# Shaping a nanobody against a WXG100 protein

A tryptophan sits among the helices of this site, with other nonpolar side chains and several acidic ones for company. The target is a WXG100 family type VII secretion target from Streptomyces, and the binder is a nanobody.

Target: MASNISGADLEALNKLVNHFKSQKMNLESVFSGLNSASDESQAYWTGPLADKFRHEWASMKPHLQKIVDLLHEAHQASHTNHQNIHRATHGH

Starting binder: QVQLQESGGGLVQPGGSLRLSCAASGSISGIRYMGWYRQDPGKGRELVALIRSSGSTAYAGSVKGRFTISRDNAKNTVYLEMSSLKPEDTAVYYCNAKKKIKVLAEEDFWGQGTQVTVSS

Modelled complex:
Amino acid sequence: MASNISGADLEALNKLVNHFKSQKMNLESVFSGLNSASDESQAYWTGPLADKFRHEWASMKPHLQKIVDLLHEAHQASHTNHQNIHRATHGH
Amino acid sequence: QVQLQESGGGLVQPGGSLRLSCAASGSISGIRYMGWYRQDPGKGRELVALIRSSGSTAYAGSVKGRFTISRDNAKNTVYLEMSSLKPEDTAVYYCNAKKKIKVLAEEDFWGQGTQVTVSS
Repeated sequence: MASNISGADLEALNKLVNHFKSQKMNLESVFSGLNSASDESQAYWTGPLADKFRHEWASMKPHLQKIVDLLHEAHQASHTNHQNIHRATHGH
Repeated sequence: QVQLQESGGGLVQPGGSLRLSCAASGSISGIRYMGWYRQDPGKGRELVALIRSSGSTAYAGSVKGRFTISRDNAKNTVYLEMSSLKPEDTAVYYCNAKKKIKVLAEEDFWGQGTQVTVSS
């Protein structure tokens, strides 16, 4: 369905699409690094505090993954909306 | 899924050597590491050694200098070379593979276990 969205609104939506992608990638990098560091720490960081951290990290990972999944879904949805609006306003 | 096939366990005398093998098959893309755990009767599984896809390794303190983990990528097989075996090393040894599903989501796969008995 065609929309009466302005060019400035379409540009703003495109920036949001790119922002979701960029921030998803940044979070993936941070989480991947922390996960690797946590796994490797088993070899040199031991004791009750280390065990507590690794246990808590393991329990938190599914929740952190949901954040990444949300940004993925938001990127896909906003990208699809942008493409649909662009075609409807520029395809004549 | 991932299937793990273990071999090489058995009975050895103290000071002896064994080589455990674990061949991975099935959907093996995305395995982050493979390794060996062992379990004494009535206790939980403890890490013995692991080798990451990067090639880096980690060992339990009790086996450092005596055990060596290695990988043959062409065969998708990891090996545990155990030397200077002690009665304390008696346990069921389990192969483990941890496969990445998403950036923070992983799935564990386990072999059936192989008995290592160190006794005179």

Structures and binding outcomes alike are computed, not measured. Numbering is sequential along each chain, with no antibody scheme. Each step mutates the binder and is compared with the reference, the best design so far. The starting design has no reliable pose on the target.

## The binder's loops

Problem: V103 and A105, in CDR3, have no established contacts. Is V103→H + A105→I predicted to weaken binding?

Solution: Yes, it is. The variant also lacks a reliable pose, so contacts cannot say why.

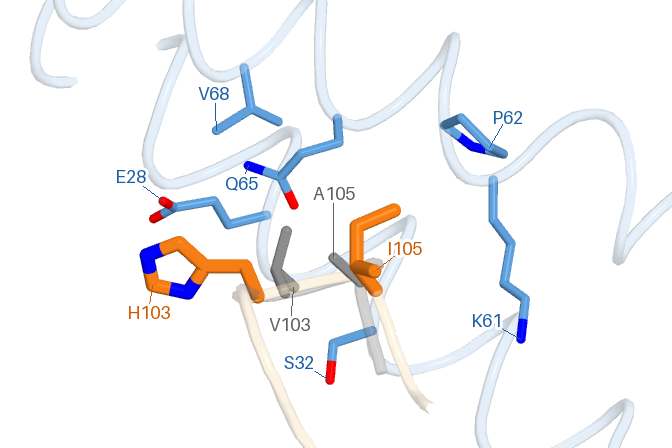
V103→H + A105→I near target E28, S32 and Q65, with old side chains gray, new ones orange and target residues blue. Throughout, dashed lines are the polar contacts of just the one model drawn; some don't hold up in repeat predictions, and the text doesn't count them.

Problem: R32, in CDR1, and L104, in CDR3, likewise have no known partners. Is the binder expected to bind better with R32→K + L104→R?

Solution: No, worse. Its placement stays uncertain, and neither mutation can be singled out.

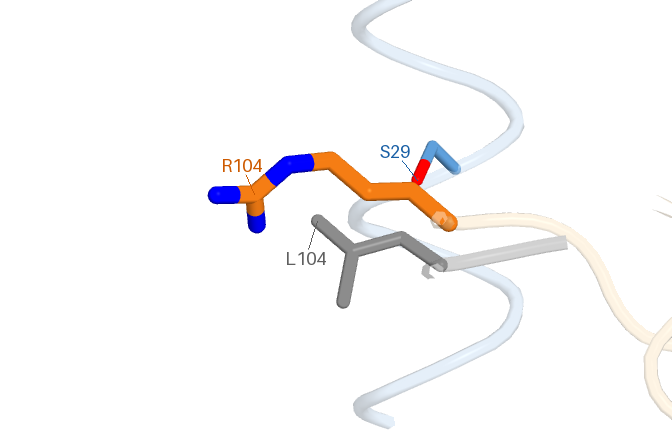
L104→R near target S29, with the old binder overlaid on the new pose.

Problem: Will L104→Q alone let the modelled binder engage more strongly?

Solution: No, less strongly. A polar amide replaces a greasy side chain, but there is still no trustworthy pose to interpret.

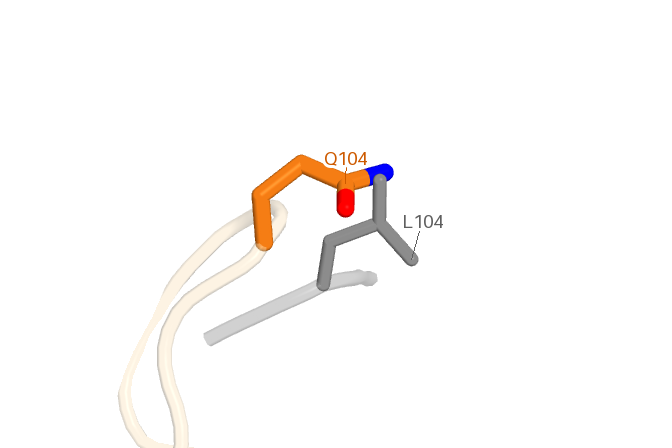
L104→Q, with the old binder overlaid on the new pose and no target residue close enough to draw.

Problem: S56, in CDR2, has no defined contact either. Tell me whether S56→K affects predicted binding.

Solution: It seems to: binding improves greatly. A credible pose appears, with K56 forming a salt bridge to target E40. The long, positive side chain probably anchors the binder on this acidic patch. This becomes the reference.

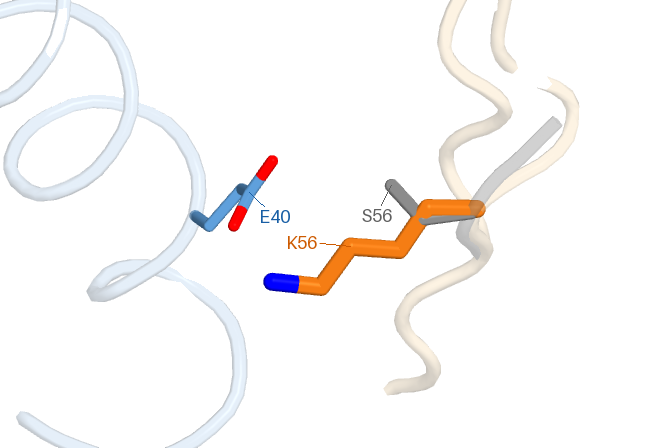
S56→K beside target E40.

## The nonpolar patch and its acidic neighbors

Problem: V103 now rests against target E28, S32 and V68. L104 nestles among target F31, N35, W57, K61 and L64, its backbone hydrogen-bonding to Q65. Does V103→F + L104→F weaken computed binding?

Solution: Yes, severely. The pose becomes unreliable, perhaps because two neighboring rings crowd the patch.

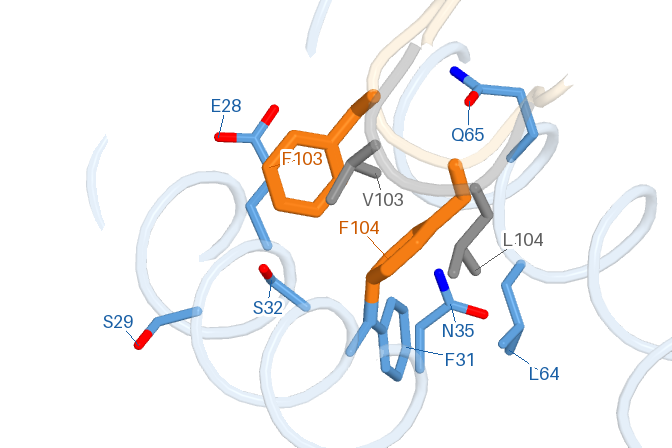
V103→F + L104→F near target E28, F31, S32 and L64.

Problem: R32 hydrogen-bonds to target S36 and pairs with D39. K102, in CDR3, lies against target Q65 and pairs with D69. Is predicted binding better with R32→D + K102→R?

Solution: No, worse. R102 keeps the lysine's contacts and L104 adds packing on target Q65, but binder D32 finds no lasting partner. Reversing the charge near target D39 is the likelier cause.

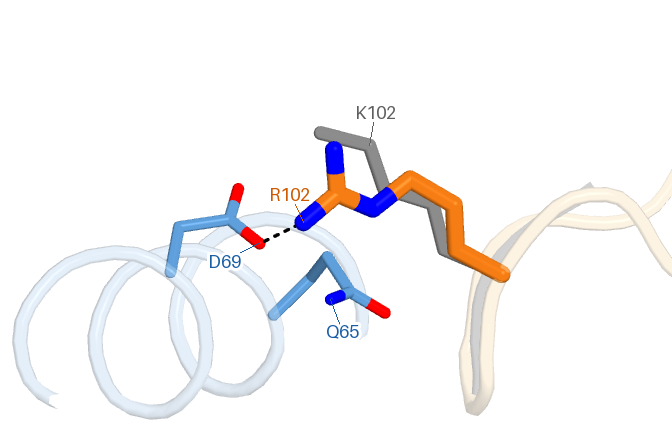
K102→R beside target Q65 and D69.

Problem: V103 touches target E28, S32 and V68, and L104 sits by F31 and W57. Will V103→A + L104→F let the modelled binder engage more strongly?

Solution: No, far less strongly, and the pose is again uncertain. F104 fares badly beside both a large and a small neighbor, which casts suspicion on the ring without isolating it.

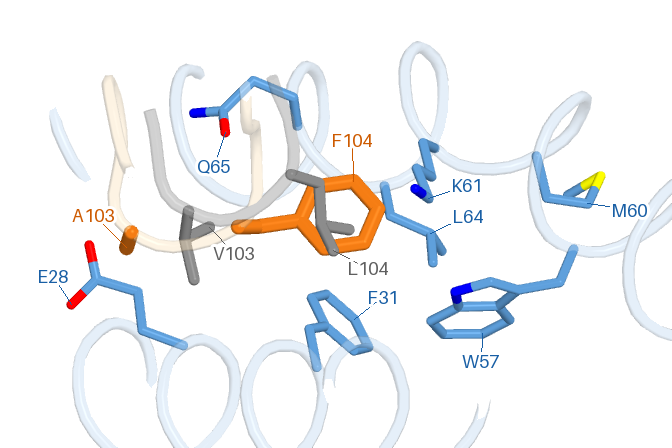
V103→A + L104→F near target F31, W57 and L64.

## Around target D39 and E40

Problem: Neither I28, in CDR1, nor A58, in CDR2, holds a steady target contact. Tell me whether I28→T + A58→V affects predicted binding.

Solution: It seems to: binding improves. T28 makes no lasting contact, while V58 reaches target E40. That added packing is a plausible cause, though both mutations pass together into the reference.

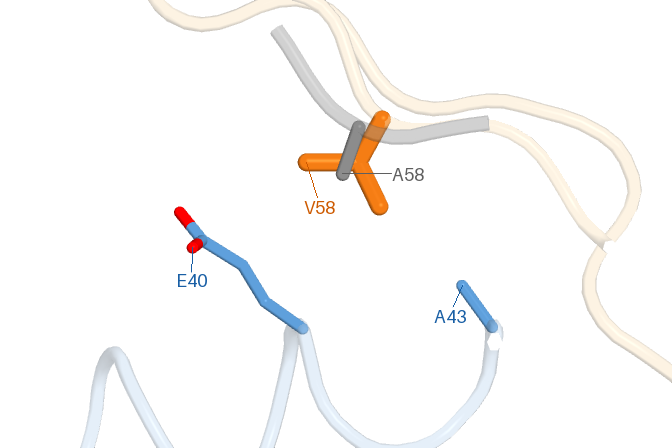
A58→V near target E40 and A43.

Problem: R32 hydrogen-bonds to target S36. E106, in CDR3, hydrogen-bonds to target N35 and pairs with K61, but lies near the like-charged D39. Is R32→Q + E106→V expected to weaken binding?

Solution: Yes, sharply, leaving no dependable pose. The lost polar contacts may outweigh any relief from repulsion.

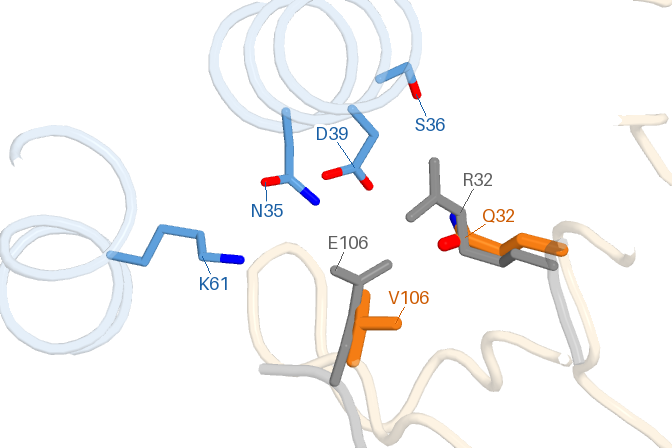
R32→Q + E106→V near target N35, S36, D39 and K61.

Problem: R52, in CDR2, forms a salt bridge with target E40, and A105 only grazes target Q65. Does the modelled binder bind better with R52→Y + A105→I?

Solution: Yes, better. Y52 both hydrogen-bonds to and lies against target E40, and I105 packs against Q65. Binder L50 and Y33 let go of E40, with Y33 hydrogen-bonding to target D39 instead. Fuller packing at either mutated position may explain the gain, and both join the reference.

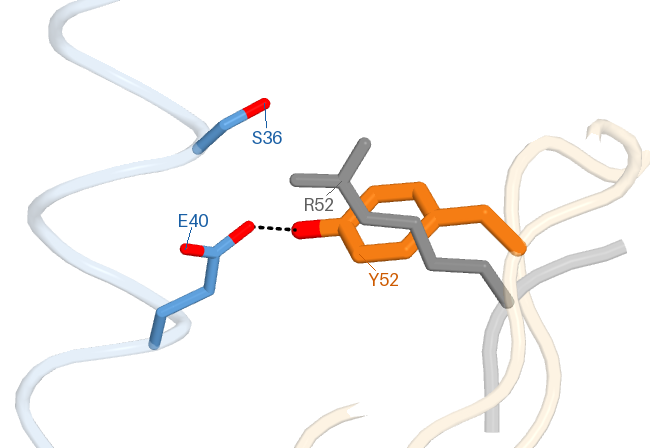
R52→Y near target S36 and E40.

## CDR3 and the target E40 edge

Problem: L104 still contacts target F31, N35, W57, K61 and L64. Will L104→Y strengthen predicted engagement?

Solution: No, it weakens it. Y104 leaves target N35, W57 and K61 for L27, E28, Q65 and V68, hydrogen-bonding to the E28 backbone. Binder K102 loses its salt bridge to target D69. The ring apparently cannot sit where leucine does and unsettles the loop.

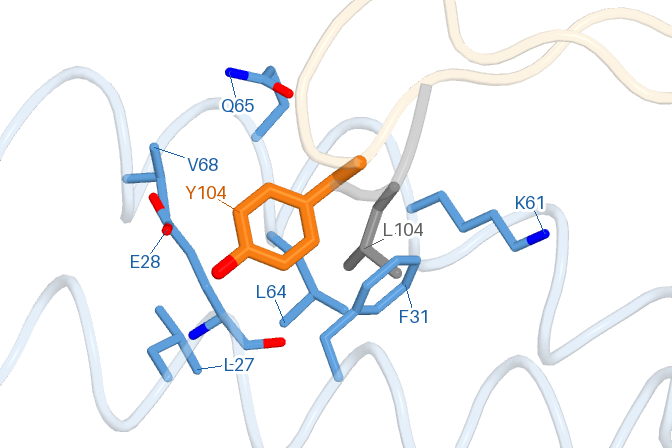
L104→Y near target L27, E28, F31 and V68.

Problem: L104 sits by target W57, and I105 leans on target Q65. Tell me whether L104→Y + I105→R affects computed binding.

Solution: It seems to: binding weakens greatly. Y104 again shifts toward target E28, R105 scarcely reaches Q65, and binder bonds to target S36, D39 and D69 disappear. The drop exceeds that of tyrosine alone, suggesting that isoleucine's packing matters.

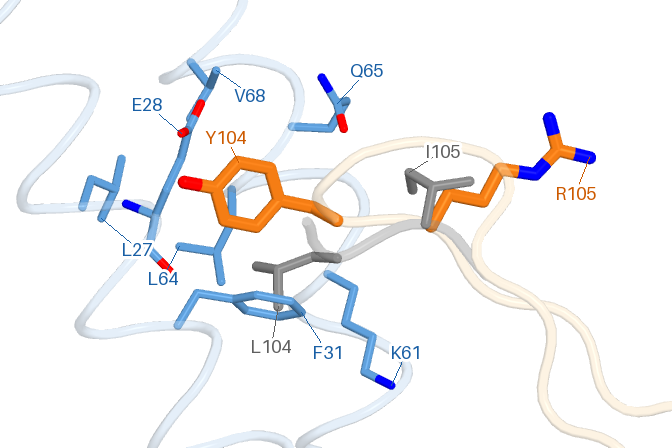
L104→Y + I105→R near target E28, F31 and Q65.

Problem: Y52 packs against target E40 and hydrogen-bonds to it. Is Y52→F predicted to weaken binding?

Solution: No, binding looks unaffected, and the reference stays. F52 keeps the packing, and K56 also settles against target E40. The hydroxyl seems dispensable, as do the hydrogen bonds lost from binder R32 and Y33.

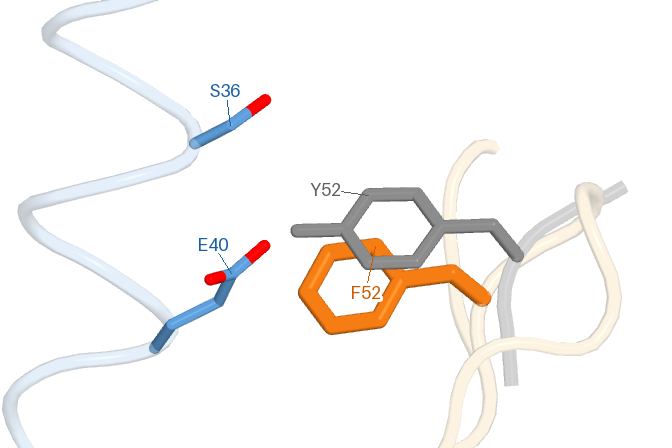
Y52→F near target S36 and E40.

Problem: Y52 contacts target E40, while E106 hydrogen-bonds to target N35 close to D39. Is binding expected to be better with Y52→I + E106→K?

Solution: No, far worse, with no credible pose. Lysine might suit target D39 but could repel nearby K61, and the ring at binder position 52 is gone too. Either could be responsible.

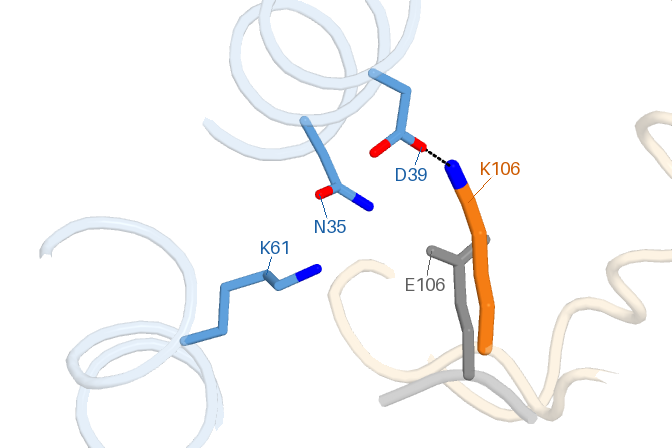
E106→K near target N35, D39 and K61.

Problem: R32 bonds to target S36 and D39, and L104 occupies the patch at target F31 and W57. Will R32→N + L104→E let the modelled binder engage more strongly?

Solution: No, much less strongly. No reliable pose remains. Putting a carboxylate among nonpolar residues is probably costly, as may be giving up the salt bridge.

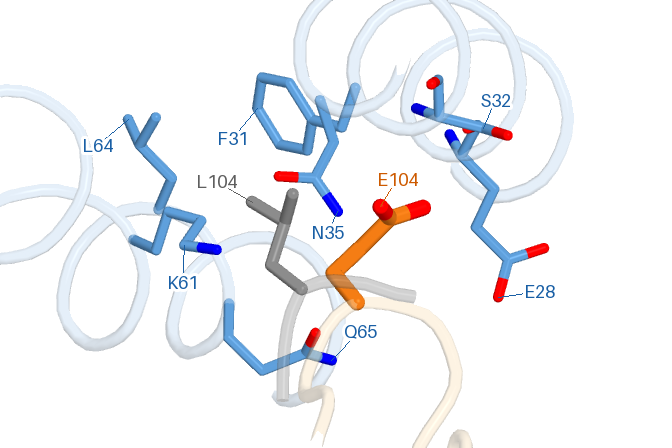
L104→E near target F31, K61 and L64, with the variant overlaid on the earlier pose.

Problem: K102 touches target Q65 and pairs with D69, and V103 rests on target E28 and S32. Tell me whether K102→Q + V103→N affects predicted binding.

Solution: It seems to: binding weakens greatly. Q102 keeps target Q65 but loses the salt bridge. N103 hydrogen-bonds to the target E28 backbone and leaves S32. The new bond apparently cannot repay the lost charge and nonpolar packing.

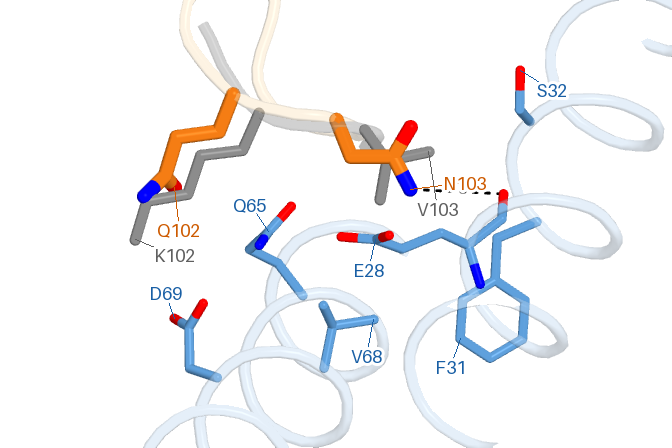
K102→Q + V103→N near target E28, S32, Q65 and D69.

Problem: V103 contacts target E28 and S32. Does V103→L weaken computed binding?

Solution: No, binding looks unaffected, so valine stays. L103 keeps target E28, leaves S32 and gains a backbone hydrogen bond to Q65. Leaving S32 therefore seems tolerable, which points to charge or polarity in the previous step.

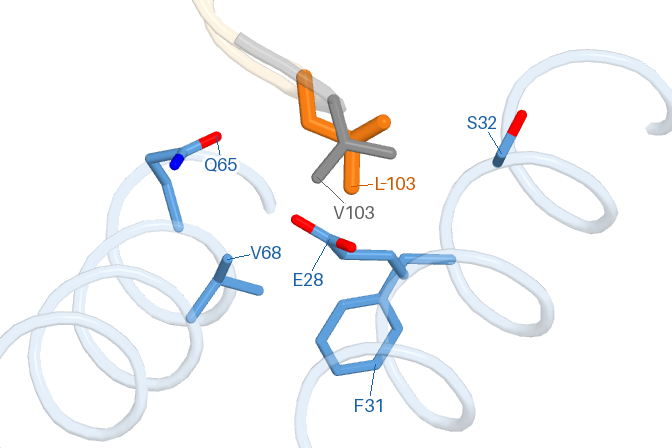
V103→L near target E28, S32 and Q65.

Problem: L104 lies among target F31, W57 and L64, and I105 against target Q65. Is predicted binding better with L104→W + I105→L?

Solution: No, worse. W104 keeps leucine's partners and spreads to target E28 and S32, L105 adds K61, and binder K98 pairs with target D39. However, binder Y52 and V103 lose packing, and R32 its hydrogen bond. The bulky ring may shift the whole interface.

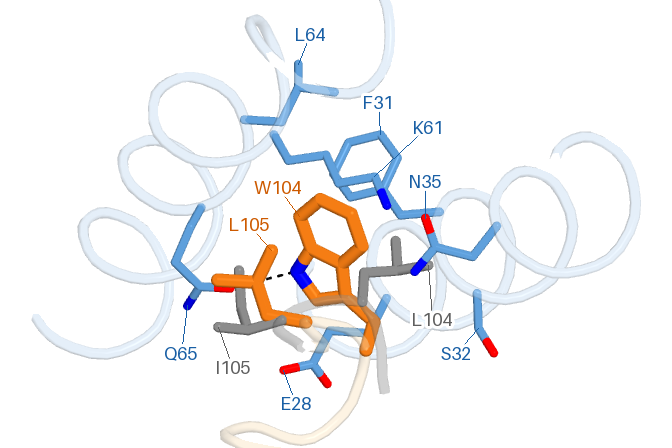
L104→W + I105→L near target F31, K61, L64 and Q65, with the old binder overlaid on the new pose.

## What this target wants

The best design carries I28→T + R52→Y + S56→K + A58→V + A105→I. It has a confident modelled interface and is predicted to bind far better than the start.

Final binder: QVQLQESGGGLVQPGGSLRLSCAASGSTSGIRYMGWYRQDPGKGRELVALIYSSGKTVYAGSVKGRFTISRDNAKNTVYLEMSSLKPEDTAVYYCNAKKKIKVLIEEDFWGQGTQVTVSS

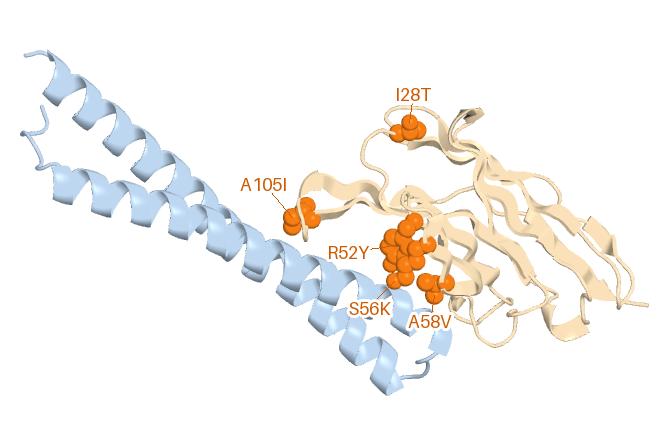
The final complex, with the target pale blue, the binder pale orange and mutated side chains as orange spheres.

The predictions favor a compact nonpolar CDR3 tip: leucine at binder position 104 against target F31, W57 and L64, valine or leucine at 103, and isoleucine at 105 against target Q65.

Around that tip they favor positive charges facing the target's acids. Binder K56 with target E40 has the clearest support, while R32 with D39 and K102 with D69 rest on paired mutations. Tyrosine or phenylalanine at binder position 52 and valine at 58 suit the packing around target E40. Binder framework residues Y37 and L47 cover target Q42, though neither is tested.

The predictions discourage aromatic, polar or charged replacements for binder L104, and removing the positive charge at 32 or 102. Binder E106 also seems worth keeping despite its like-charged neighbor, although it is never mutated alone.